# Nanobody variants against thioredoxin

The target was thioredoxin from Delongbacteria bacterium.

Target sequence: MGALHVSDKDFNKEVIKSDIPVLVDCWAEWCGPCRMVGPVIDKLADEYKGKFKITKLDVDHNRETATKYQIQSIPTMMIFVKGEVVDGFIGAHPEASIRAKLDKYIK

Starting nanobody, numbered sequentially along the chain: QVQLVQSGGGLVQAGGSLRLSCAASVRISDIFVMGWYRQAPGKQRELVADILFIGIATYADSGKGRFTISRDNAKNTVYLQMNRLKPEDTAVYYCHAKENRDDRNGAWGQGTQVTVSS

Co-folded model of the target and the binder:
């Protein structure tokens, strides 16, 4: 239930090698806007199950991945297709805006 | 529709520096990638540098080590700092923005002439 939490150890398996598009929500506990959007992300994870893999990455505890993608502002959303970042945005956005981005990558 | 307005450019002696600016009509934090292309007379338009919304920059070999792309989200502006300019850098420089990686209808700036004299 809710978004899959990914880590430095499983990022390649869960995100890069995914057969379906992946959203990565980069967040941290201290981030107020991240906490506000988190429930929306969890809702979308349940709704898009099987069509879009919705994940969360805690940047405080996964510094290798955060450094690789140069995450300097949170929340940051990245959309991966076939292991490559193809879309994304910085900051908390309304659910409708997030949906519009996800829907572009579903068959 | 994203509109891009360029500034900077002009004539400079070899070895000199110029800074190009590209201001966007929307928040650049919402634009997947912005960058600079150039076109010299008789040549195809080529990538010079681009920068993703997350700050990762890519540089063409021709300017690597001499050129730096940067962004200022507060000013909705992307900059290309060009140092140690050579006559072969003479071209029209175009700013470009794509809403996502596969956006085929990206926005272009009006172009600015850069001329490097020996």
């Amino acid at each position: 239930m809710g978004a899959l939490h990914v880590s430095d150890k499983d990022f390649n398996k869960e995100v890069i090698k995914s057969d379906i598009p992946v959203l990565v929500d980069c967040w941290a506990e201290w981030c107020g806007p991240c906490r506000m959007v988190g429930p929306v992300i969890d809702k979308l994870a349940d709704e898009y199950k099987g069509k879009f893999k919705i994940t969360k990455l805690d940047v405080d505890h996964n510094r290798e991945t955060a450094t690789k993608y140069q995450i300097q502002s949170i929340p940051t959303m990245m959309i991966f297709v076939k292991g490559e970042v193809v879309d994304g945005f910085i900051g908390a956005h309304p659910e409708a805006s997030i949906r519009a981005k996800l829907d572009k990558y579903i068959k | 529709q994203v509109q891009l307005v360029q500034s900077g450019g002009g004539l400079v002696q070899a070895g000199g520096s110029l800074r190009l600016s590209c201001a966007a009509s929307v928040r650049i934090s919402d634009i997947f990638v912005m960058g600079w292309y150039r076109q010299a007379p008789g040549k195809q338009r080529e990538l010079v540098a681009d920068i993703l919304f997350i700050g990762i920059a890519t540089y063409a070999d021709s300017g690597k080590g001499r050129f730096t792309i940067s962004r200022d989200n507060a000013k909705n502006t992307v900059y290309l700092q060009m140092n140690r300019l050579k006559p072969e850098d003479t071209a029209v420089y175009y700013c470009h923005a794509k809403e996502n990686r596969d956006d085929r209808n990206g926005a272009w700036g009006q172009g600015t002439q850069v001329t490097v004299s020996s």

All structures and outcomes here were computed rather than measured, and real binding may differ from these predictions.

## CDR3 and CDR1 along the target's strand

The first variant, Asp102Tyr in the binder's CDR3, was predicted to bind better than the starting design. The aspartate had made no stable contact, whereas the tyrosine lay against target Val86 on a strand and Tyr105 on a helix. Its ring probably covered a nonpolar patch that a short, charged side chain could not use. This variant became the baseline.

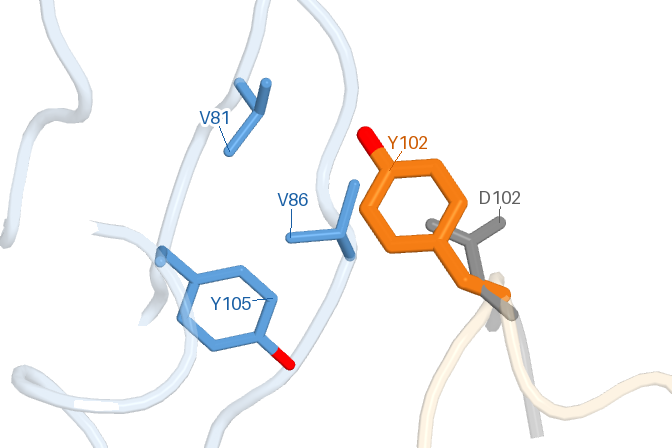
Asp102Tyr with target Val81, Val86 and Tyr105, showing the old side chain in gray, the new one in orange and target residues in blue. Only one of the repeated predictions is pictured each time, with dashes for its possible hydrogen bonds; a bond that most other predictions lack is treated as absent in the text.

Ser29Gly in CDR1 was predicted to stabilize the complex further and was carried forward. Serine had only grazed target Phe89 and Ile90; glycine formed a main-chain hydrogen bond with the Ile90 backbone. Binder Phe53 also gained contact with target Val85, and binder Ile54 with target Met78. Removing the side chain may have let the loop settle closer to the strand.

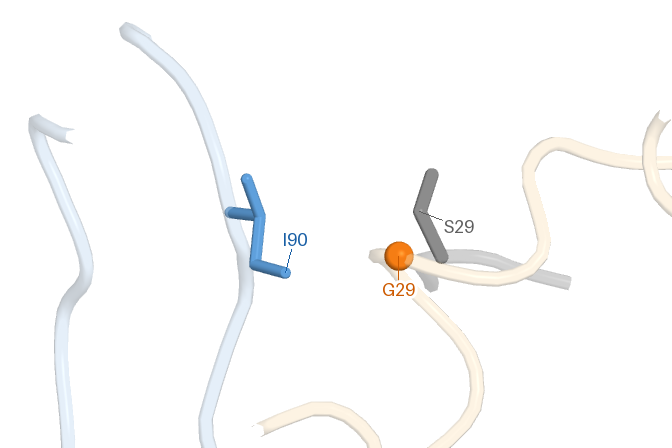
Ser29Gly with target Ile90.

## The middle of the strand and its flanks

With Phe32Trp in CDR1, the nanobody was predicted to bind far worse than the baseline. Phenylalanine had rested on target Val85, Val86 and Asp87, but the variant could not be placed reliably on the target. The larger double ring may not have fitted, although there were no dependable contacts to confirm this.

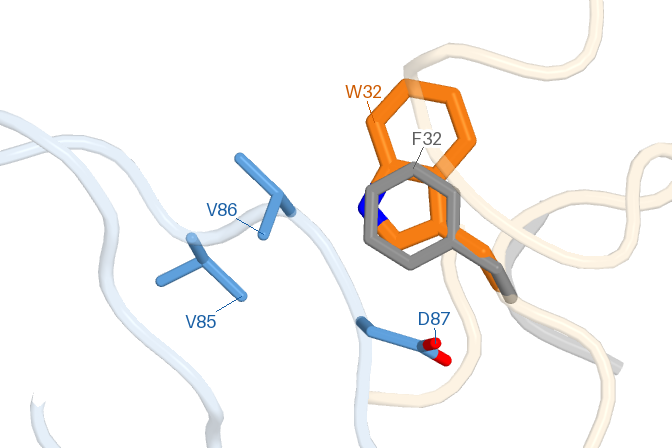
Phe32Trp with target Val85, Val86 and Asp87.

The CDR2 swap Ile56Lys was predicted to destabilize the complex. Isoleucine had lain against target Tyr69 and Gln70, where a helix gives way to a loop, while lysine kept only Gln70. A branched, nonpolar side chain probably suited the tyrosine ring better than a flexible, charged one.

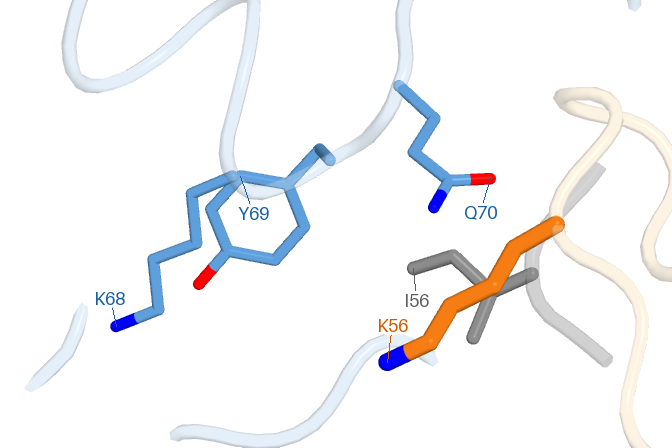
Ile56Lys beside target Lys68, Tyr69 and Gln70.

The Phe32Ala variant was predicted to bind much worse. Alanine retained contact with target Asp87 but lost Val85 and Val86, and the backbone bond between binder Gly29 and target Ile90 disappeared. The ring thus appeared both to cover the valines and to help position CDR1.

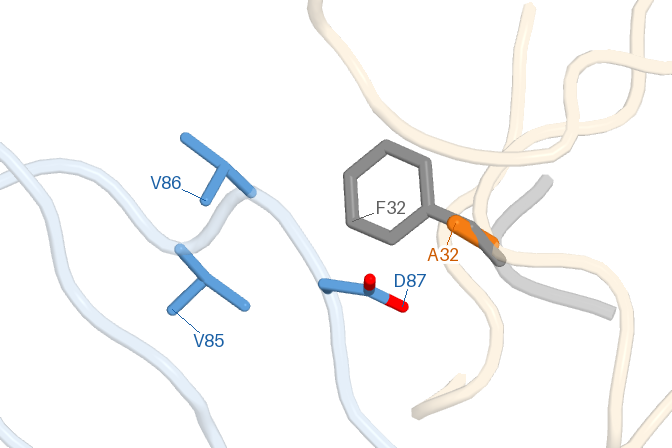
Phe32Ala with target Val85, Val86 and Asp87.

Together, Val33Ser in CDR1 and Arg101Lys in CDR3 were predicted to stabilize the complex, and both entered the baseline. Binder position 33 had no lasting target contact before or after. Like the arginine, the lysine formed a salt bridge with target Glu84, leaned on Val86 and shared a backbone hydrogen bond with it, but a hydrogen bond to the target's Val85 backbone was lost. These contacts did not explain the gain, and neither swap was tested alone.

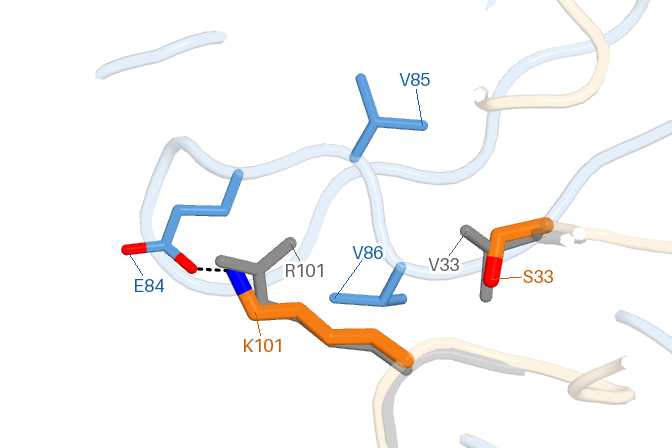
Arg101Lys and Val33Ser with target Glu84, Val85 and Val86.

Phe32Tyr was predicted to leave binding about the same, so the baseline kept phenylalanine. Tyrosine preserved the contacts with target Val85, Val86 and Asp87 and added a hydrogen bond to the Val85 backbone. That bond may only have repaid the cost of removing water from the hydroxyl.

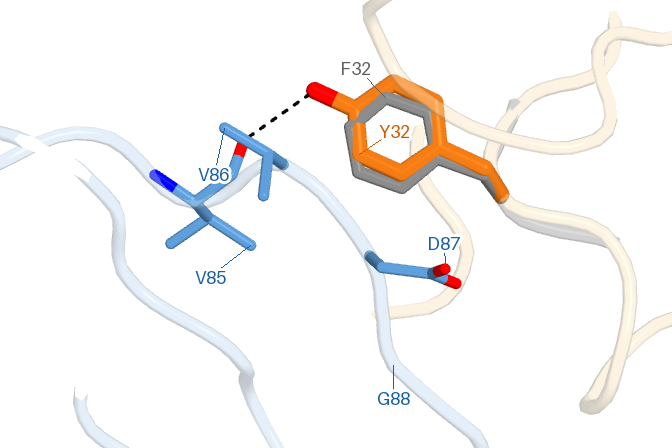
Phe32Tyr alongside target Val85, Val86, Asp87 and Gly88.

A variant carrying Ile56Ser was predicted to bind worse. Serine lost target Tyr69 and only brushed Gln70. As with lysine, the likely cost was the missing nonpolar contact with the tyrosine.

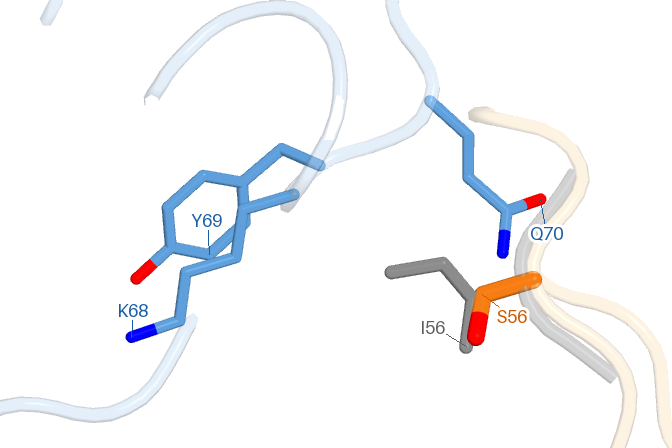
Ile56Ser with target Lys68, Tyr69 and Gln70.

In CDR3, Tyr102Leu was predicted to destabilize the complex. Leucine gave up target Val86 and scarcely reached Tyr105. Hydrophobicity alone seemed insufficient here, and spanning strand and helix probably required the reach and flat face of the ring.

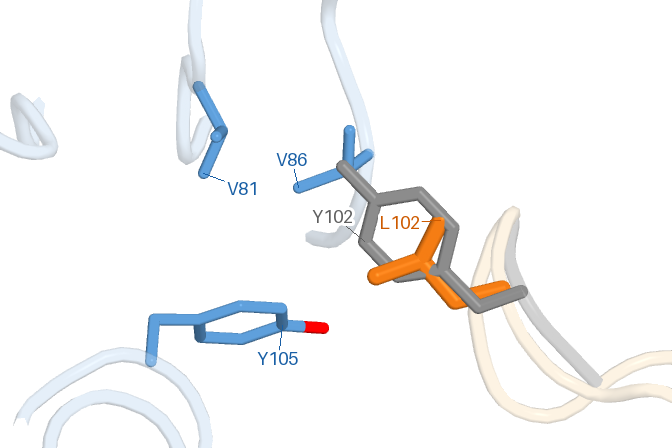
Tyr102Leu with target Val81, Val86 and Tyr105.

## Around target Ile90 and the C-terminal helix

The CDR1 variant Arg27Thr was predicted to bind worse. In the baseline, arginine donated a hydrogen bond to the backbone of target Ile90, whereas threonine made no persistent contact. It was presumably too short to reach the strand.

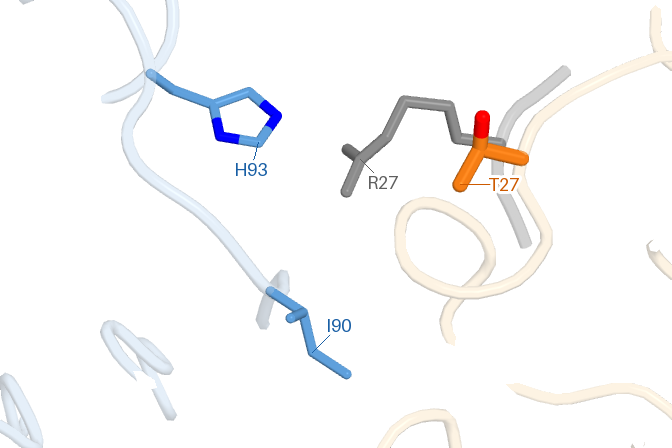
Arg27Thr with target Ile90 and His93.

Nearby, Gly29Arg was predicted to destabilize the complex. Arginine still hydrogen-bonded to the backbone of target Ile90, but the pairing between the two main chains was gone. So were the hydrogen bonds from binder Arg27 to target Ile90 and from binder Asp30 to target His93. As with the original serine, a side chain here seemed to hinder the loop's close fit.

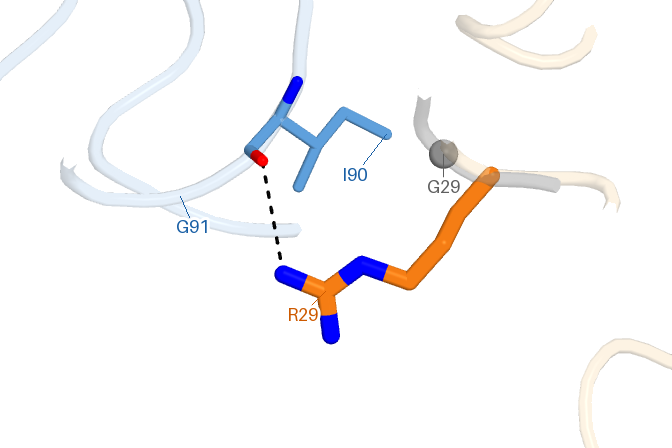
Gly29Arg beside target Ile90 and Gly91.

With Asn100Tyr in CDR3, the nanobody was predicted to bind worse. Tyrosine kept the asparagine's contact with target Asp87 and added one with Lys104 on the helix. However, binder Glu99 lost its salt bridge to that lysine, and binder Tyr102 lost target Tyr105. The added bulk apparently displaced neighboring interactions worth more than the one it made.

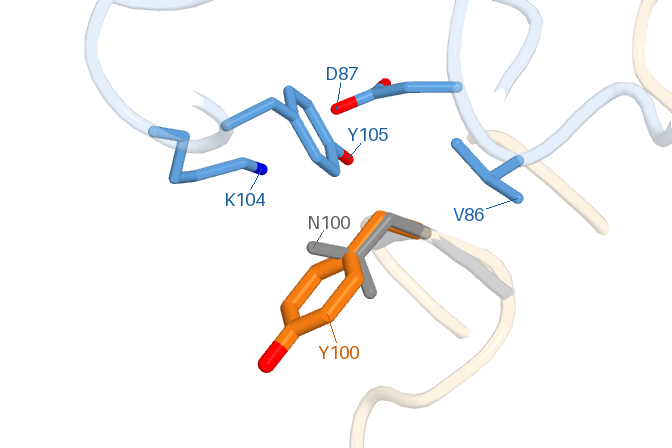
Asn100Tyr with target Val86, Asp87, Lys104 and Tyr105.

## CDR2 over target Gly88

Phe53Val in CDR2 was predicted to destabilize the complex greatly. Phenylalanine had covered target Val85, Asp87, Gly88 and Phe89, while valine met only Gly88 and Ile90. The salt bridge from binder Glu99 to target Lys104 was also lost. Glycine leaves a strand's backbone exposed, and a broad, flat ring probably covered that surface better than a small, branched group.

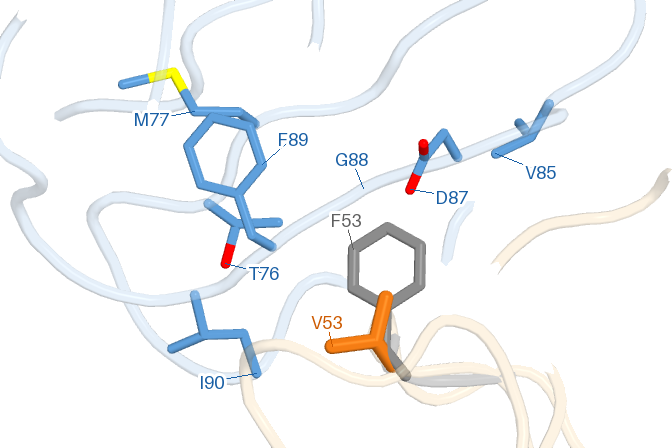
Phe53Val with target residues including Val85, Asp87, Gly88, Phe89 and Ile90.

The variant combining Phe53Ser and Ile56Met was predicted to bind far worse. Serine replaced the ring's packing with a hydrogen bond to the backbone of target Gly88, while methionine kept target Tyr69 and Gln70. The nanobody shifted: its Ile54 gained target Val85 and Gly88, and its Ala57 backbone bonded to target Gln70, but CDR1 lost its hydrogen bonds to target Ile90 and His93. Loss of the ring was a plausible cause, although the two swaps were not separated.

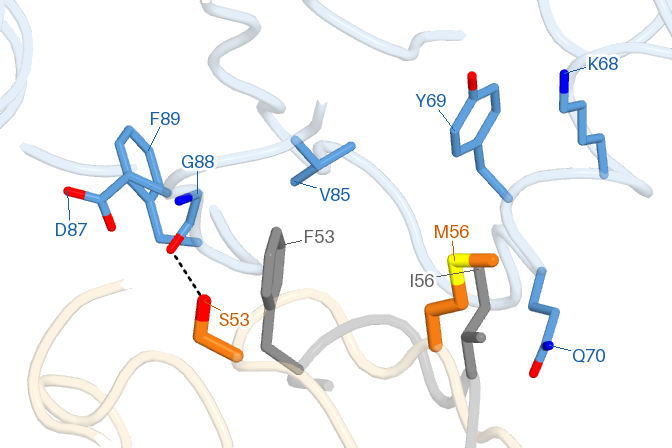
Phe53Ser and Ile56Met with target residues including Tyr69, Gln70, Val85 and Gly88.

The Phe53Leu variant was also predicted to bind much worse. Leucine touched target Gly88, Phe89 and Ile90 but not Val85 or Asp87, and binder Glu99 again lost target Lys104. Even a sizeable aliphatic side chain seemed unable to stand in for the ring.

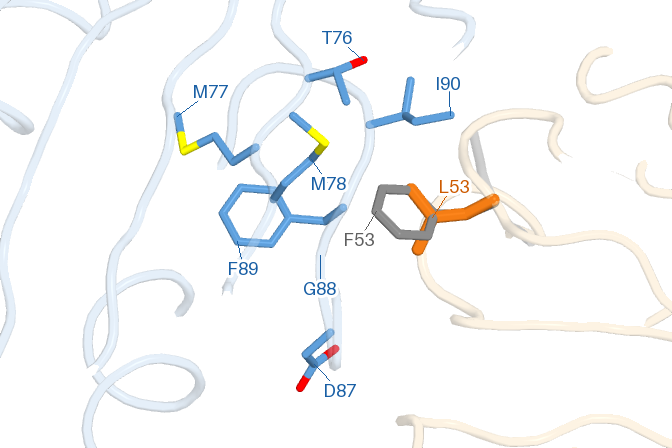
Phe53Leu with target residues including Asp87, Gly88, Phe89 and Ile90.

## The loops facing the strand and helices

Asp30Leu in CDR1 was predicted to destabilize the complex. Aspartate had hydrogen-bonded to target His93; leucine instead nestled against target Phe89, His93 and Ser97, with its backbone bonded to target Lys101. Binder Arg27 gained contact with target His93, and new hydrogen bonds joined the binder's Glu99 backbone to target Lys101 and binder Asn100 to target Tyr105. In exchange, binder Arg27, Phe32 and Ile54 lost their links to target Ile90, Val85 and Tyr69, respectively. The contacts did not clearly explain why the losses outweighed the gains.

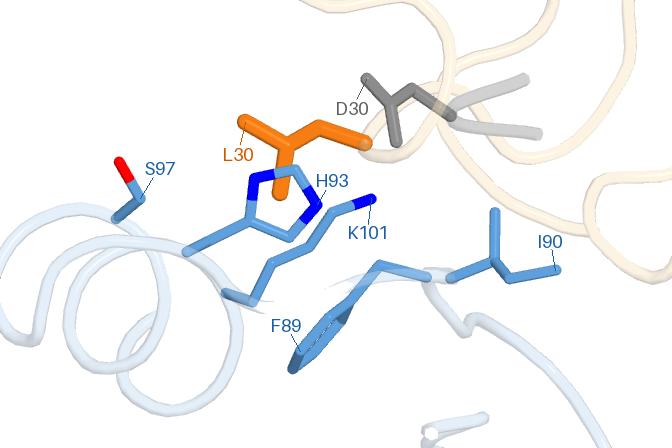
Asp30Leu with target Phe89, Ile90, His93, Ser97 and Lys101.

With Phe32Met, the nanobody was predicted to bind far worse. Methionine reached the same target residues as phenylalanine, Val85, Val86 and Asp87, although the salt bridge from binder Glu99 to target Lys104 disappeared. The contacts explained little of so large a drop; a flexible chain may have supported the interface less well than a rigid ring.

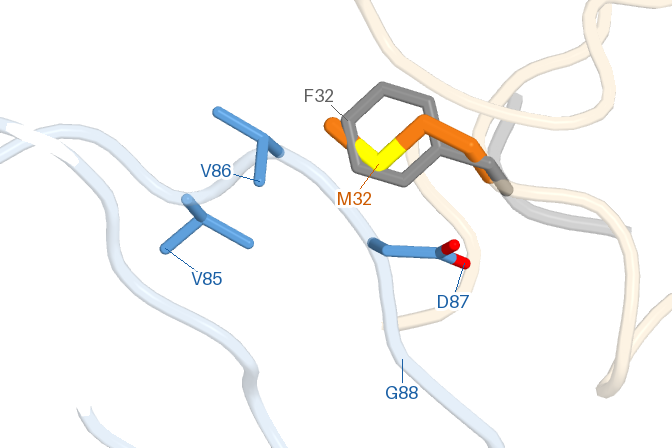
Phe32Met alongside target Val85, Val86, Asp87 and Gly88.

Gly29Ser in CDR1, paired with Ala57Pro in CDR2, was predicted to destabilize the complex. Serine rested against target Ile90 without the main-chain bond, and binder Arg27 and Asp30 lost their hydrogen bonds to target Ile90 and His93. Proline made glancing contact with target Gln70, where alanine had made no stable contact. The CDR1 losses resembled those of Gly29Arg, but a contribution from proline could not be excluded.

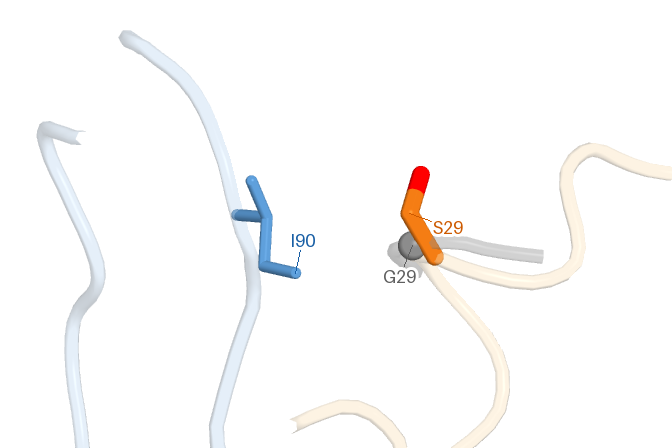
Gly29Ser with target Ile90.

The CDR3 variant with Glu99Thr and Asn100Glu was predicted to bind much worse. Threonine lost the salt bridge to target Lys104 and only skimmed target Asp87 and Lys101. The new glutamate remained against target Asp87, bringing two negative charges together. Lost attraction and added repulsion may both have mattered, but neither swap was isolated.

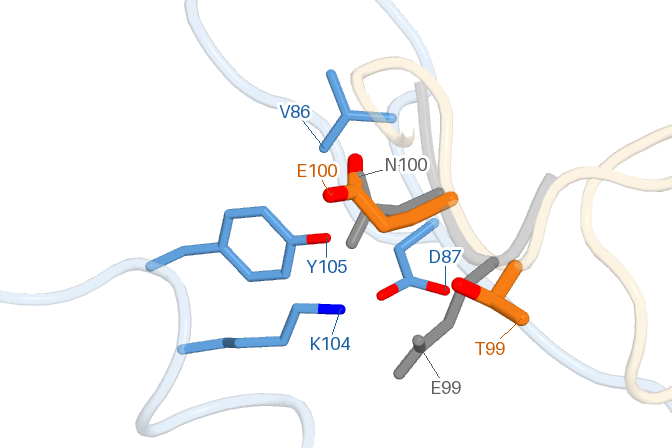
Glu99Thr and Asn100Glu with target Val86, Asp87, Lys104 and Tyr105.

## The whole interface

The best design carried Ser29Gly, Val33Ser, Arg101Lys and Asp102Tyr. It was predicted to bind far better than the starting nanobody, and its interface was modelled with confidence.

Final sequence: QVQLVQSGGGLVQAGGSLRLSCAASVRIGDIFSMGWYRQAPGKQRELVADILFIGIATYADSGKGRFTISRDNAKNTVYLQMNRLKPEDTAVYYCHAKENKYDRNGAWGQGTQVTVSS

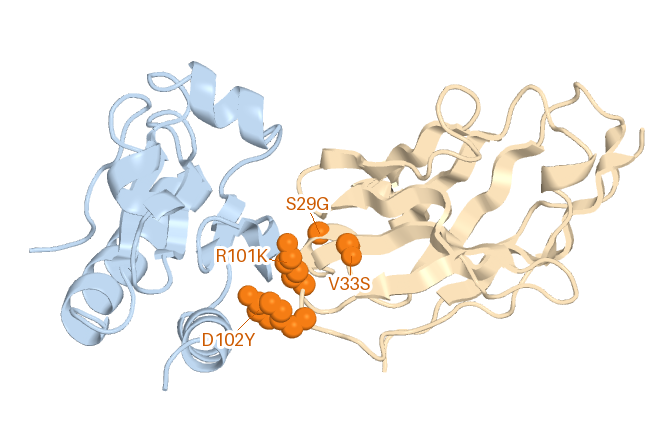
The final complex, with the target in pale blue, the binder in pale orange and side chains that differ from the start as orange spheres.

The predictions favored a binder that covered the target's strand from Glu84 to Ile90 with aromatic rings and hydrogen-bonded to its backbone. Binder positions 32 and 53 were especially sensitive: 32 suited phenylalanine or tyrosine, and no replacement tried at 53 approached phenylalanine. Tyrosine at binder position 102 linked target Val86 and Tyr105, while nonpolar isoleucine at 56 covered target Tyr69.

Around this core, the favored CDR1 had glycine at 29 and a long arginine at 27 for the backbone of target Ile90, with aspartate at 30 for target His93. The favored CDR3 had glutamate at 99 opposite target Lys104, a small, neutral asparagine at 100, and a positive side chain at 101 opposite target Glu84. The predictions argued against replacing the rings with aliphatic groups, enlarging position 32 to tryptophan, adding a side chain at 29, placing lysine or serine at 56, or gaining new contacts at the expense of established ones.